The target was a Cupin 2 conserved barrel domain-containing protein: MKNYDLNEKIIFSDEKPIKRHFLNAKGFHAALICLKSGVEIPPHPEDYSVLLTVLEGKGIFTDINGEFTLTKNQSIYMKKDEIRGIKAMENLVVLGIQDRSKN

The starting binder was a nanobody, numbered here sequentially along its chain: EVQLLESGGGEVQPGGSLRLSCAASGFNFDGLSDSWYRQAPGKQREWVSTINSDGKTKYAESVKGRFTISRDNAKNTLYLQMSSLRAEDTAVYYCAKFYEDPEEDEIIILSWGQGTLVTVKP

Here is the predicted structure of the unmutated complex.
Amino acid sequence: MKNYDLNEKIIFSDEKPIKRHFLNAKGFHAALICLKSGVEIPPHPEDYSVLLTVLEGKGIFTDINGEFTLTKNQSIYMKKDEIRGIKAMENLVVLGIQDRSKN
Amino acid sequence: EVQLLESGGGEVQPGGSLRLSCAASGFNFDGLSDSWYRQAPGKQREWVSTINSDGKTKYAESVKGRFTISRDNAKNTLYLQMSSLRAEDTAVYYCAKFYEDPEEDEIIILSWGQGTLVTVKP
Repeated sequence: MKNYDLNEKIIFSDEKPIKRHFLNAKGFHAALICLKSGVEIPPHPEDYSVLLTVLEGKGIFTDINGEFTLTKNQSIYMKKDEIRGIKAMENLVVLGIQDRSKN
Repeated sequence: EVQLLESGGGEVQPGGSLRLSCAASGFNFDGLSDSWYRQAPGKQREWVSTINSDGKTKYAESVKGRFTISRDNAKNTLYLQMSSLRAEDTAVYYCAKFYEDPEEDEIIILSWGQGTLVTVKP
């Protein structure tokens, strides 16, 4: 039986986002993304869709429709090939579930 | 950590062309994607184009059909070929590289260059 304690994976860098994969299942991958206040991942496209859920803190999430401020227990879905970005307003912990299906 | 240096900026007339280069140096493993961004005076930095590790390219709508991103892995150099330049393309252009930290598993590093100025004259 595999279980995961995400509290053990929370690490912040003063200058850089921290992304830690913890599950590579068939059809999806899961990662924990940690950004210290003021750190960002600038808007950029990716080859996968992703559901991002805020576990702690507050951040600005950017997609093609604009900027959305999200806090704990709020989510945003970002489609494959569309830009996505994250900027931490507070120390931010995000769960990312990446769609790896071949559809 | 990868260090990035942009070059190729300058002044050009409307309709003109420029080719920007971004030379990468330093220790580098698992590259994920390389991108160009730009920042016009008084504006926020905006995404221009990306080339992923598989060579697939993507462009912001404002530059599609006019700009071409490419990469020469042997020279560790990223390029942006700009054509049909307009006044609104005037900006400092930055390259960026996303890559996995070779010493710490699953940490993503984002490195930026210092920028190169492109000025499109009236």

The site combined strand and loop residues. The binder's CDR3 lay along target K16 to R20 and reached I41, P42 and H44. Its framework aromatics covered target P42, P43 and P45, while CDR2 met the target's acidic D47 and D81. All structures and outcomes described here were computed predictions, and none was verified by measurement.

The first variant carried I108V, shortening a CDR3 side chain that rested on target K19. It was predicted to bind on par with its parent, the best design so far. V108 made a backbone hydrogen bond with target K19, and binder E106 made another with target H21, but packing was lost elsewhere. Gains and losses may have cancelled, and the edit was dropped.

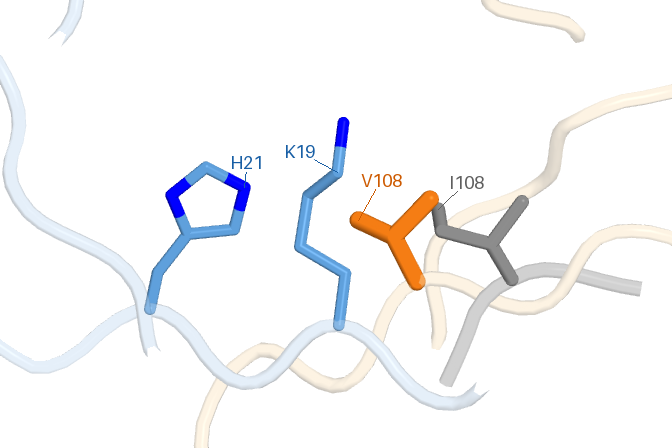
I108V beside target K19 and H21, with the old side chain gray, the new one orange and target residues blue. These views use one predicted model apiece and draw its polar contacts as dashes; the description keeps to bonds found in a majority of the models.

N52R replaced a CDR2 asparagine that hydrogen-bonded to target D47. With it in place, modelled binding stayed level. R52 formed a salt bridge with that aspartate, perhaps offset by lost packing on target D81 and R20. The parent stood.

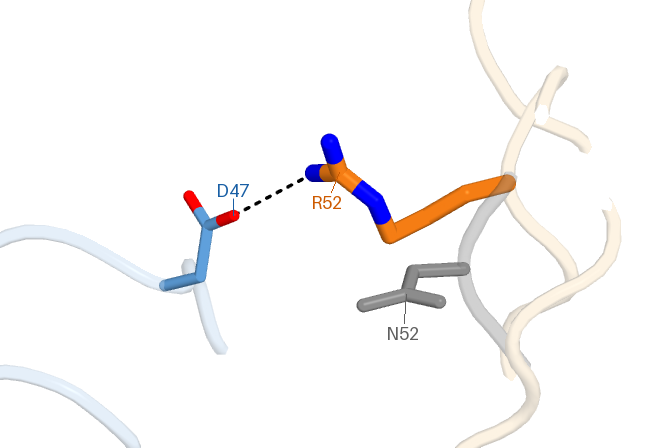
N52R with target D47.

I109N put a polar amide where a CDR3 isoleucine had leaned on target K16. The predicted binding outlook was positive. N109 kept that contact and added a hydrogen bond to the lysine, although binder E1 lost its salt bridge there. An amide probably suited the charged partner better than a hydrocarbon did, and this variant became the parent.

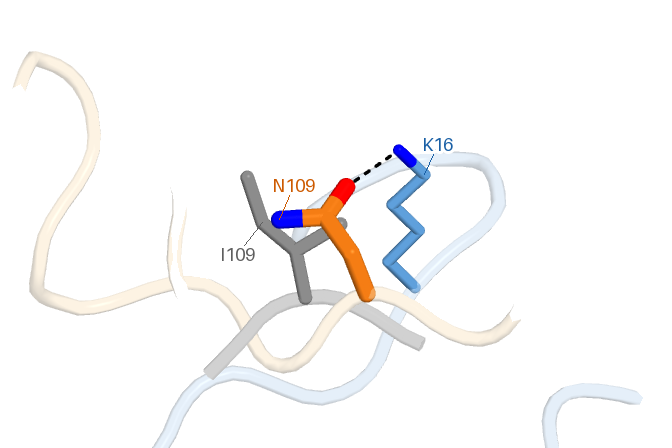
I109N with target K16.

F98H and E106Q came together in CDR3. F98 had rested against target P42 and H44, while E106 had a backbone hydrogen bond to target K19 and a salt bridge to R20. The computed verdict was a severely impaired binder. No reliable binding arrangement emerged, so there were no new contacts to read. Losing hydrophobic packing, the charge pair or both could have been responsible, and neither edit was kept.

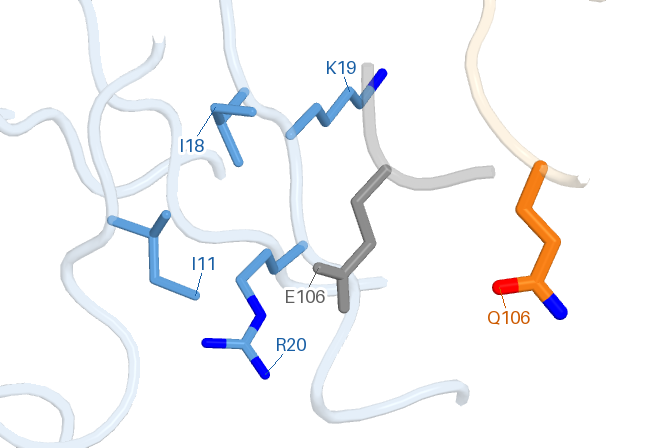
E106Q, with the variant laid onto the parent's pose, near target I11, I18, K19 and R20.

F98G and N109G removed the ring on target P42 and H44 and the amide bonded to target K16. Predicted affinity turned out far lower, and the binder could not be placed with confidence. The glycines may have loosened CDR3 as well as deleting contacts, but their shares could not be separated. Both were discarded.

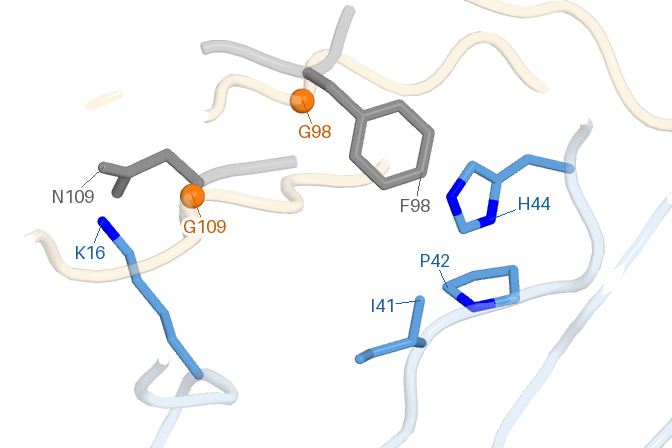
F98G and N109G with target K16, I41, P42 and H44.

I108L altered a residue that in this parent touched target P17 and K19, with a backbone hydrogen bond to P17. After the edit, the binder was expected to bind as before. Leucine preserved the bond and moved its packing to target I41, apparently an even trade, so the parent was unchanged.

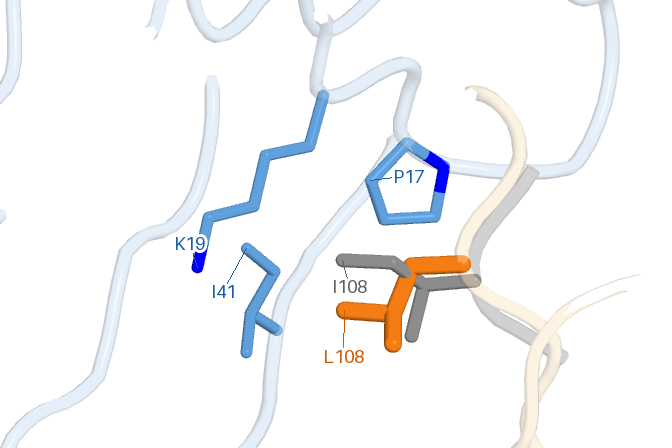
I108L among target P17, K19 and I41.

N52H and N109E replaced the asparagines hydrogen-bonded to target D47 and K16, respectively. This variant was predicted to bind much more weakly than the parent. It gave no dependable pose, leaving no contacts to explain the loss or assign it to either edit, and it was set aside.

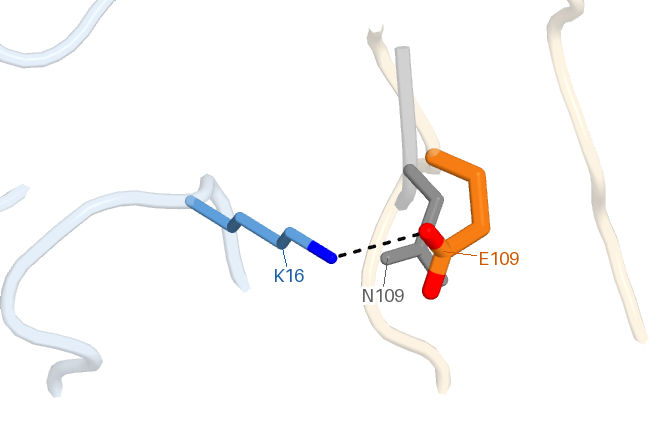
N109E with target K16.

L110F enlarged a CDR3 side chain lying on target P42. With phenylalanine in place, computed binding held steady. The ring met the same proline and found no new partner, so its extra bulk seemed to add little. Leucine stayed.

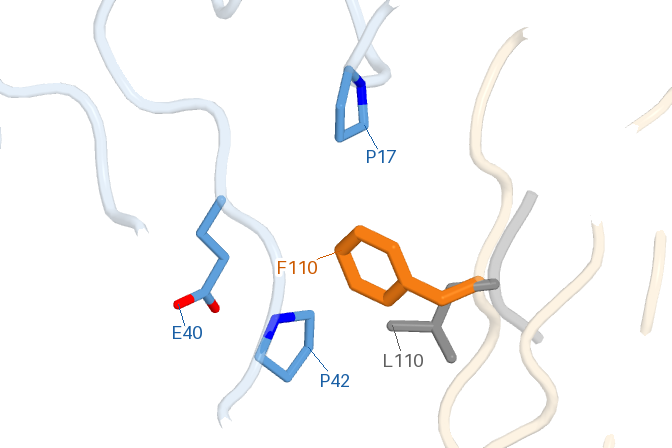
L110F near target P17, E40 and P42.

E100R reversed the charge of a CDR3 residue that had no consistent contact with the target. The modelled outlook for binding was favorable, and the edit was carried forward. R100 had no consistent partner either, so contacts did not explain the gain. One possibility was reduced repulsion within the binder's very acidic CDR3.

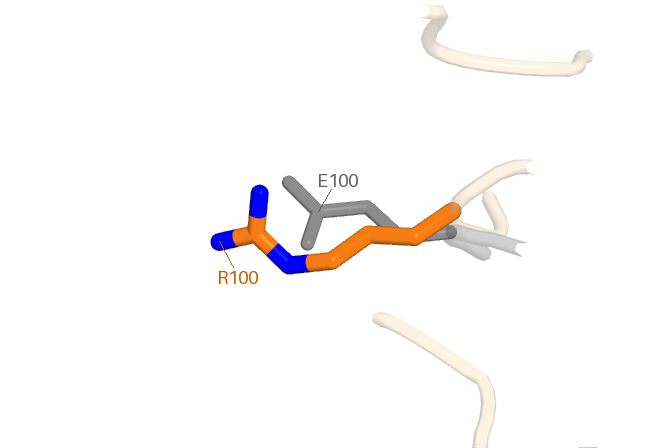
E100R, with no target residue close enough to be drawn.

K56Q neutralized a CDR2 lysine that only grazed target D47. The predicted verdict was an impaired binder. Q56 was equally peripheral, but target D47 lost its hydrogen bond from binder N52 and its salt bridge from binder K58. The positive charge probably helped hold CDR2 against this acidic patch, and K56 was retained.

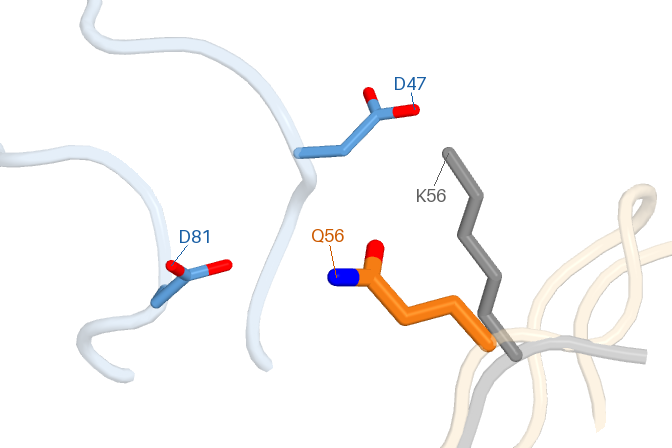
K56Q near target D47 and D81.

I108V returned on the current parent, where I108 made a backbone hydrogen bond to target P17. Computed affinity came out lower, and the edit was rejected. V108 merely brushed that proline, binder E106 lost its backbone bond to target K19 and its packing on R20, and binder I107 came off target K16. Since valine had been tolerated earlier, its cost probably depended on how the edited loop now sat.

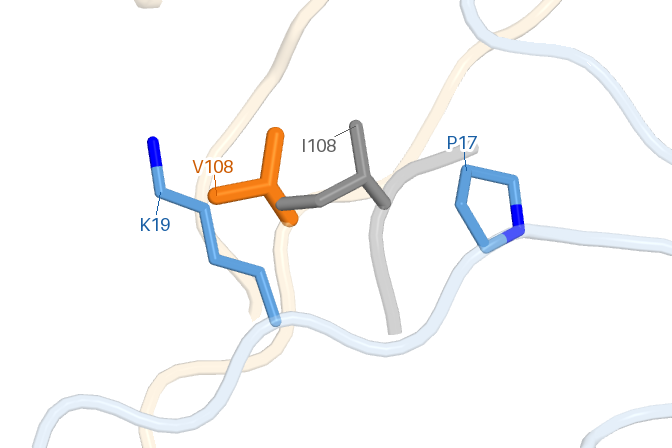
I108V with target P17 and K19.

N109E, now alone, replaced the amide that lay against target K16 and hydrogen-bonded to it. Afterwards the binder was expected to bind far more loosely. E109 did form a salt bridge with the lysine, so that contact did not explain the fall. The cost of stripping water from a carboxylate, or of adding one to an acidic loop, may have outweighed it. N109 stayed.

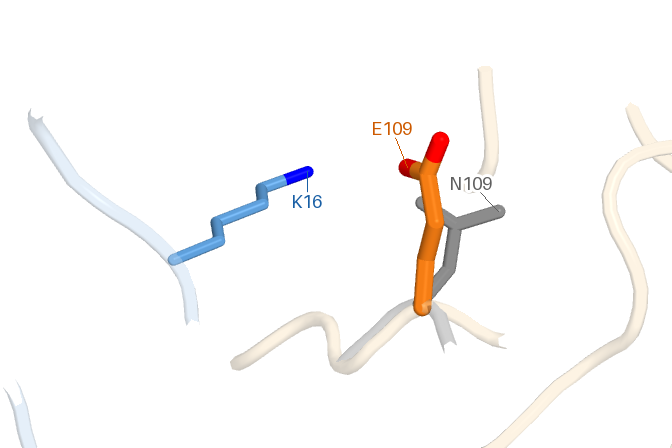
N109E and target K16, with the parent laid onto the variant's pose.

L110I moved the branch point of the side chain resting on target P42. The variant was predicted to bind more strongly and became the parent. I110 touched the same proline, leaving the gain without an obvious source. Branching nearer the backbone may have steadied an extended conformation better than leucine or phenylalanine did.

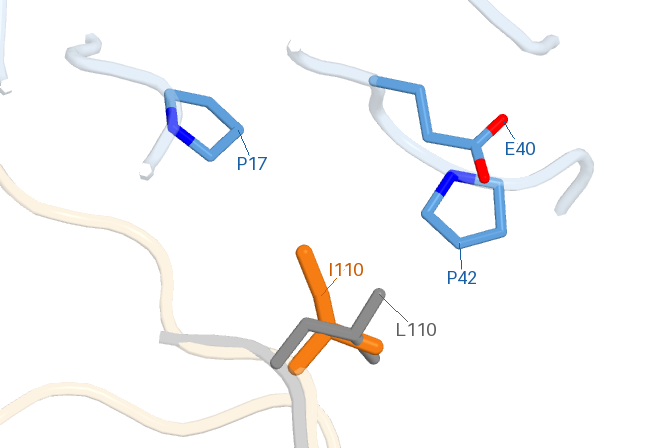
L110I near target P17, E40 and P42.

K58A truncated a CDR2 lysine that lay against target P45 and D81 and formed salt bridges with target D47 and D81. With alanine in place, predicted binding fell sharply. The binder adopted a different pose, with A58 against target I64. The long side chain had probably anchored this side of the interface, and the edit was discarded.

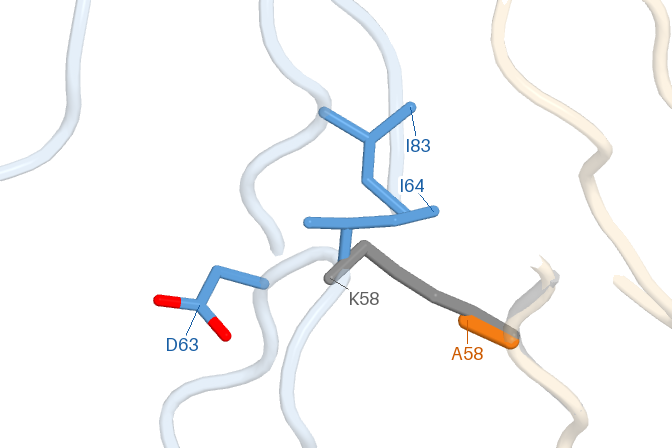
K58A near target D63, I64 and I83, with the parent laid onto the variant's pose.

N52R was tried again, with N52 still hydrogen-bonded to target D47. The computed binding outlook was neutral. Arginine again made a salt bridge to the aspartate, which seemed worth no more than the bond it replaced, so N52 remained.

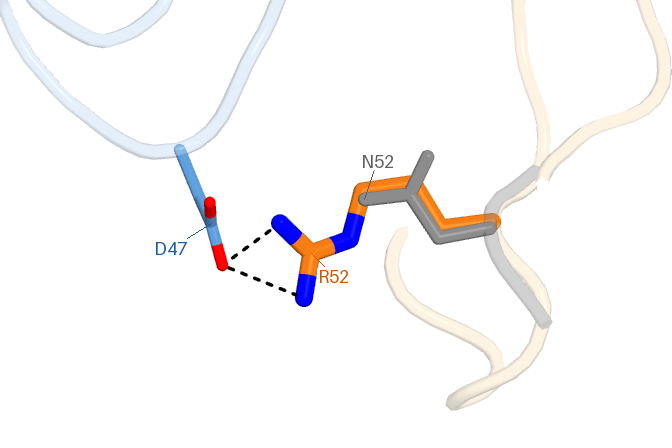
N52R beside target D47.

K58Y and I108L were combined. K58 had touched target P45 and paired with D47 and D81, while I108 had rested on target P17 and K19. Predicted affinity turned out higher, and both edits were carried forward. Y58 lay on target P45 and D81 and hydrogen-bonded to D81, while L108 kept the backbone bond to target P17 and reached I41. Binder Y37 gained packing on target P42, although binder N52 lost its bond to target D47 and binder R100 came near the like-charged target K19. Tyrosine plausibly preserved the reach that alanine lacked while offering the proline an aromatic face. I108L alone had been neutral, but on an earlier parent, so neither edit could take sole credit.

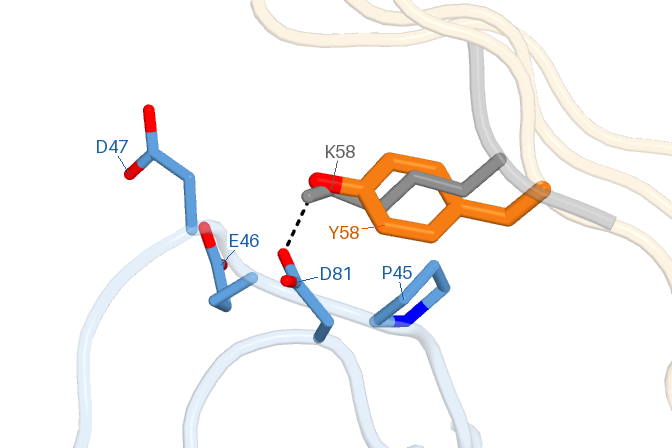
K58Y among target P45, E46, D47 and D81.

I107V trimmed a CDR3 side chain that lay against target K16 and I18. After this edit, the binder was expected to bind much as before. V107 kept both contacts, suggesting that the extra carbon was dispensable, and binder R100 no longer sat close to target K19. The parent was retained.

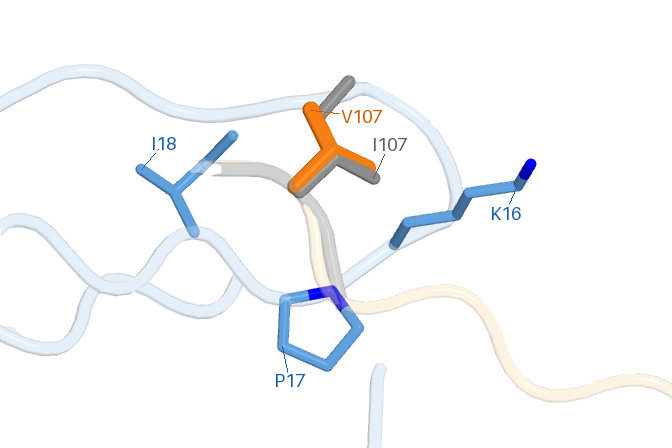
I107V with target K16, P17 and I18.

The best design carried K58Y, E100R, I108L, I109N and L110I, had a confidently modelled interface, and was predicted to bind far better than the start: EVQLLESGGGEVQPGGSLRLSCAASGFNFDGLSDSWYRQAPGKQREWVSTINSDGKTYYAESVKGRFTISRDNAKNTLYLQMSSLRAEDTAVYYCAKFYRDPEEDEILNISWGQGTLVTVKP

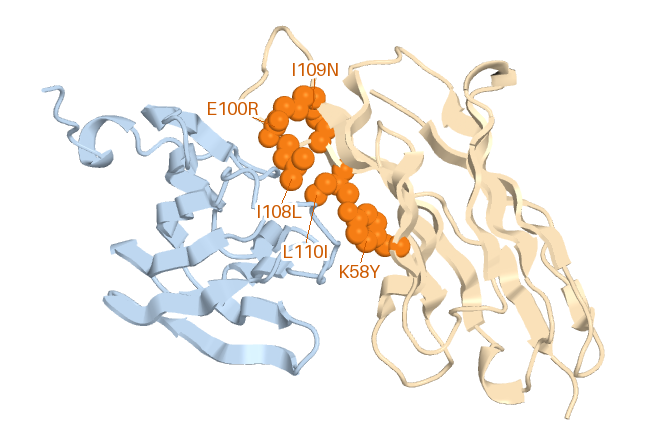
The whole final complex, with the target pale blue, the binder pale orange and the side chains that differ from the start as orange spheres.

Overall, the predictions favored a binder that covered the target's prolines with aromatic and aliphatic side chains. Binder Y37, F98, I110 and W112 gathered around target P42, and binder W47, T50 and Y58 around P45, though the framework residues and T50 were never varied. Facing target D47 and D81, CDR2 did best with lysine at 56 and a large side chain at 58 able both to pack and to make a polar contact.

Along target K16 to R20, the favored CDR3 made backbone hydrogen bonds through positions 106 and 108. It had isoleucine or valine at 107, leucine or isoleucine at 108, asparagine at 109 and isoleucine at 110, with arginine preferred over glutamate at 100. The predictions argued against K58A, K56Q, N109E and, in the edited loop, I108V, as well as both paired edits that replaced F98. A new salt bridge was no guarantee of better modelled binding, which stayed level with one at binder position 52 and fell steeply with one at 109.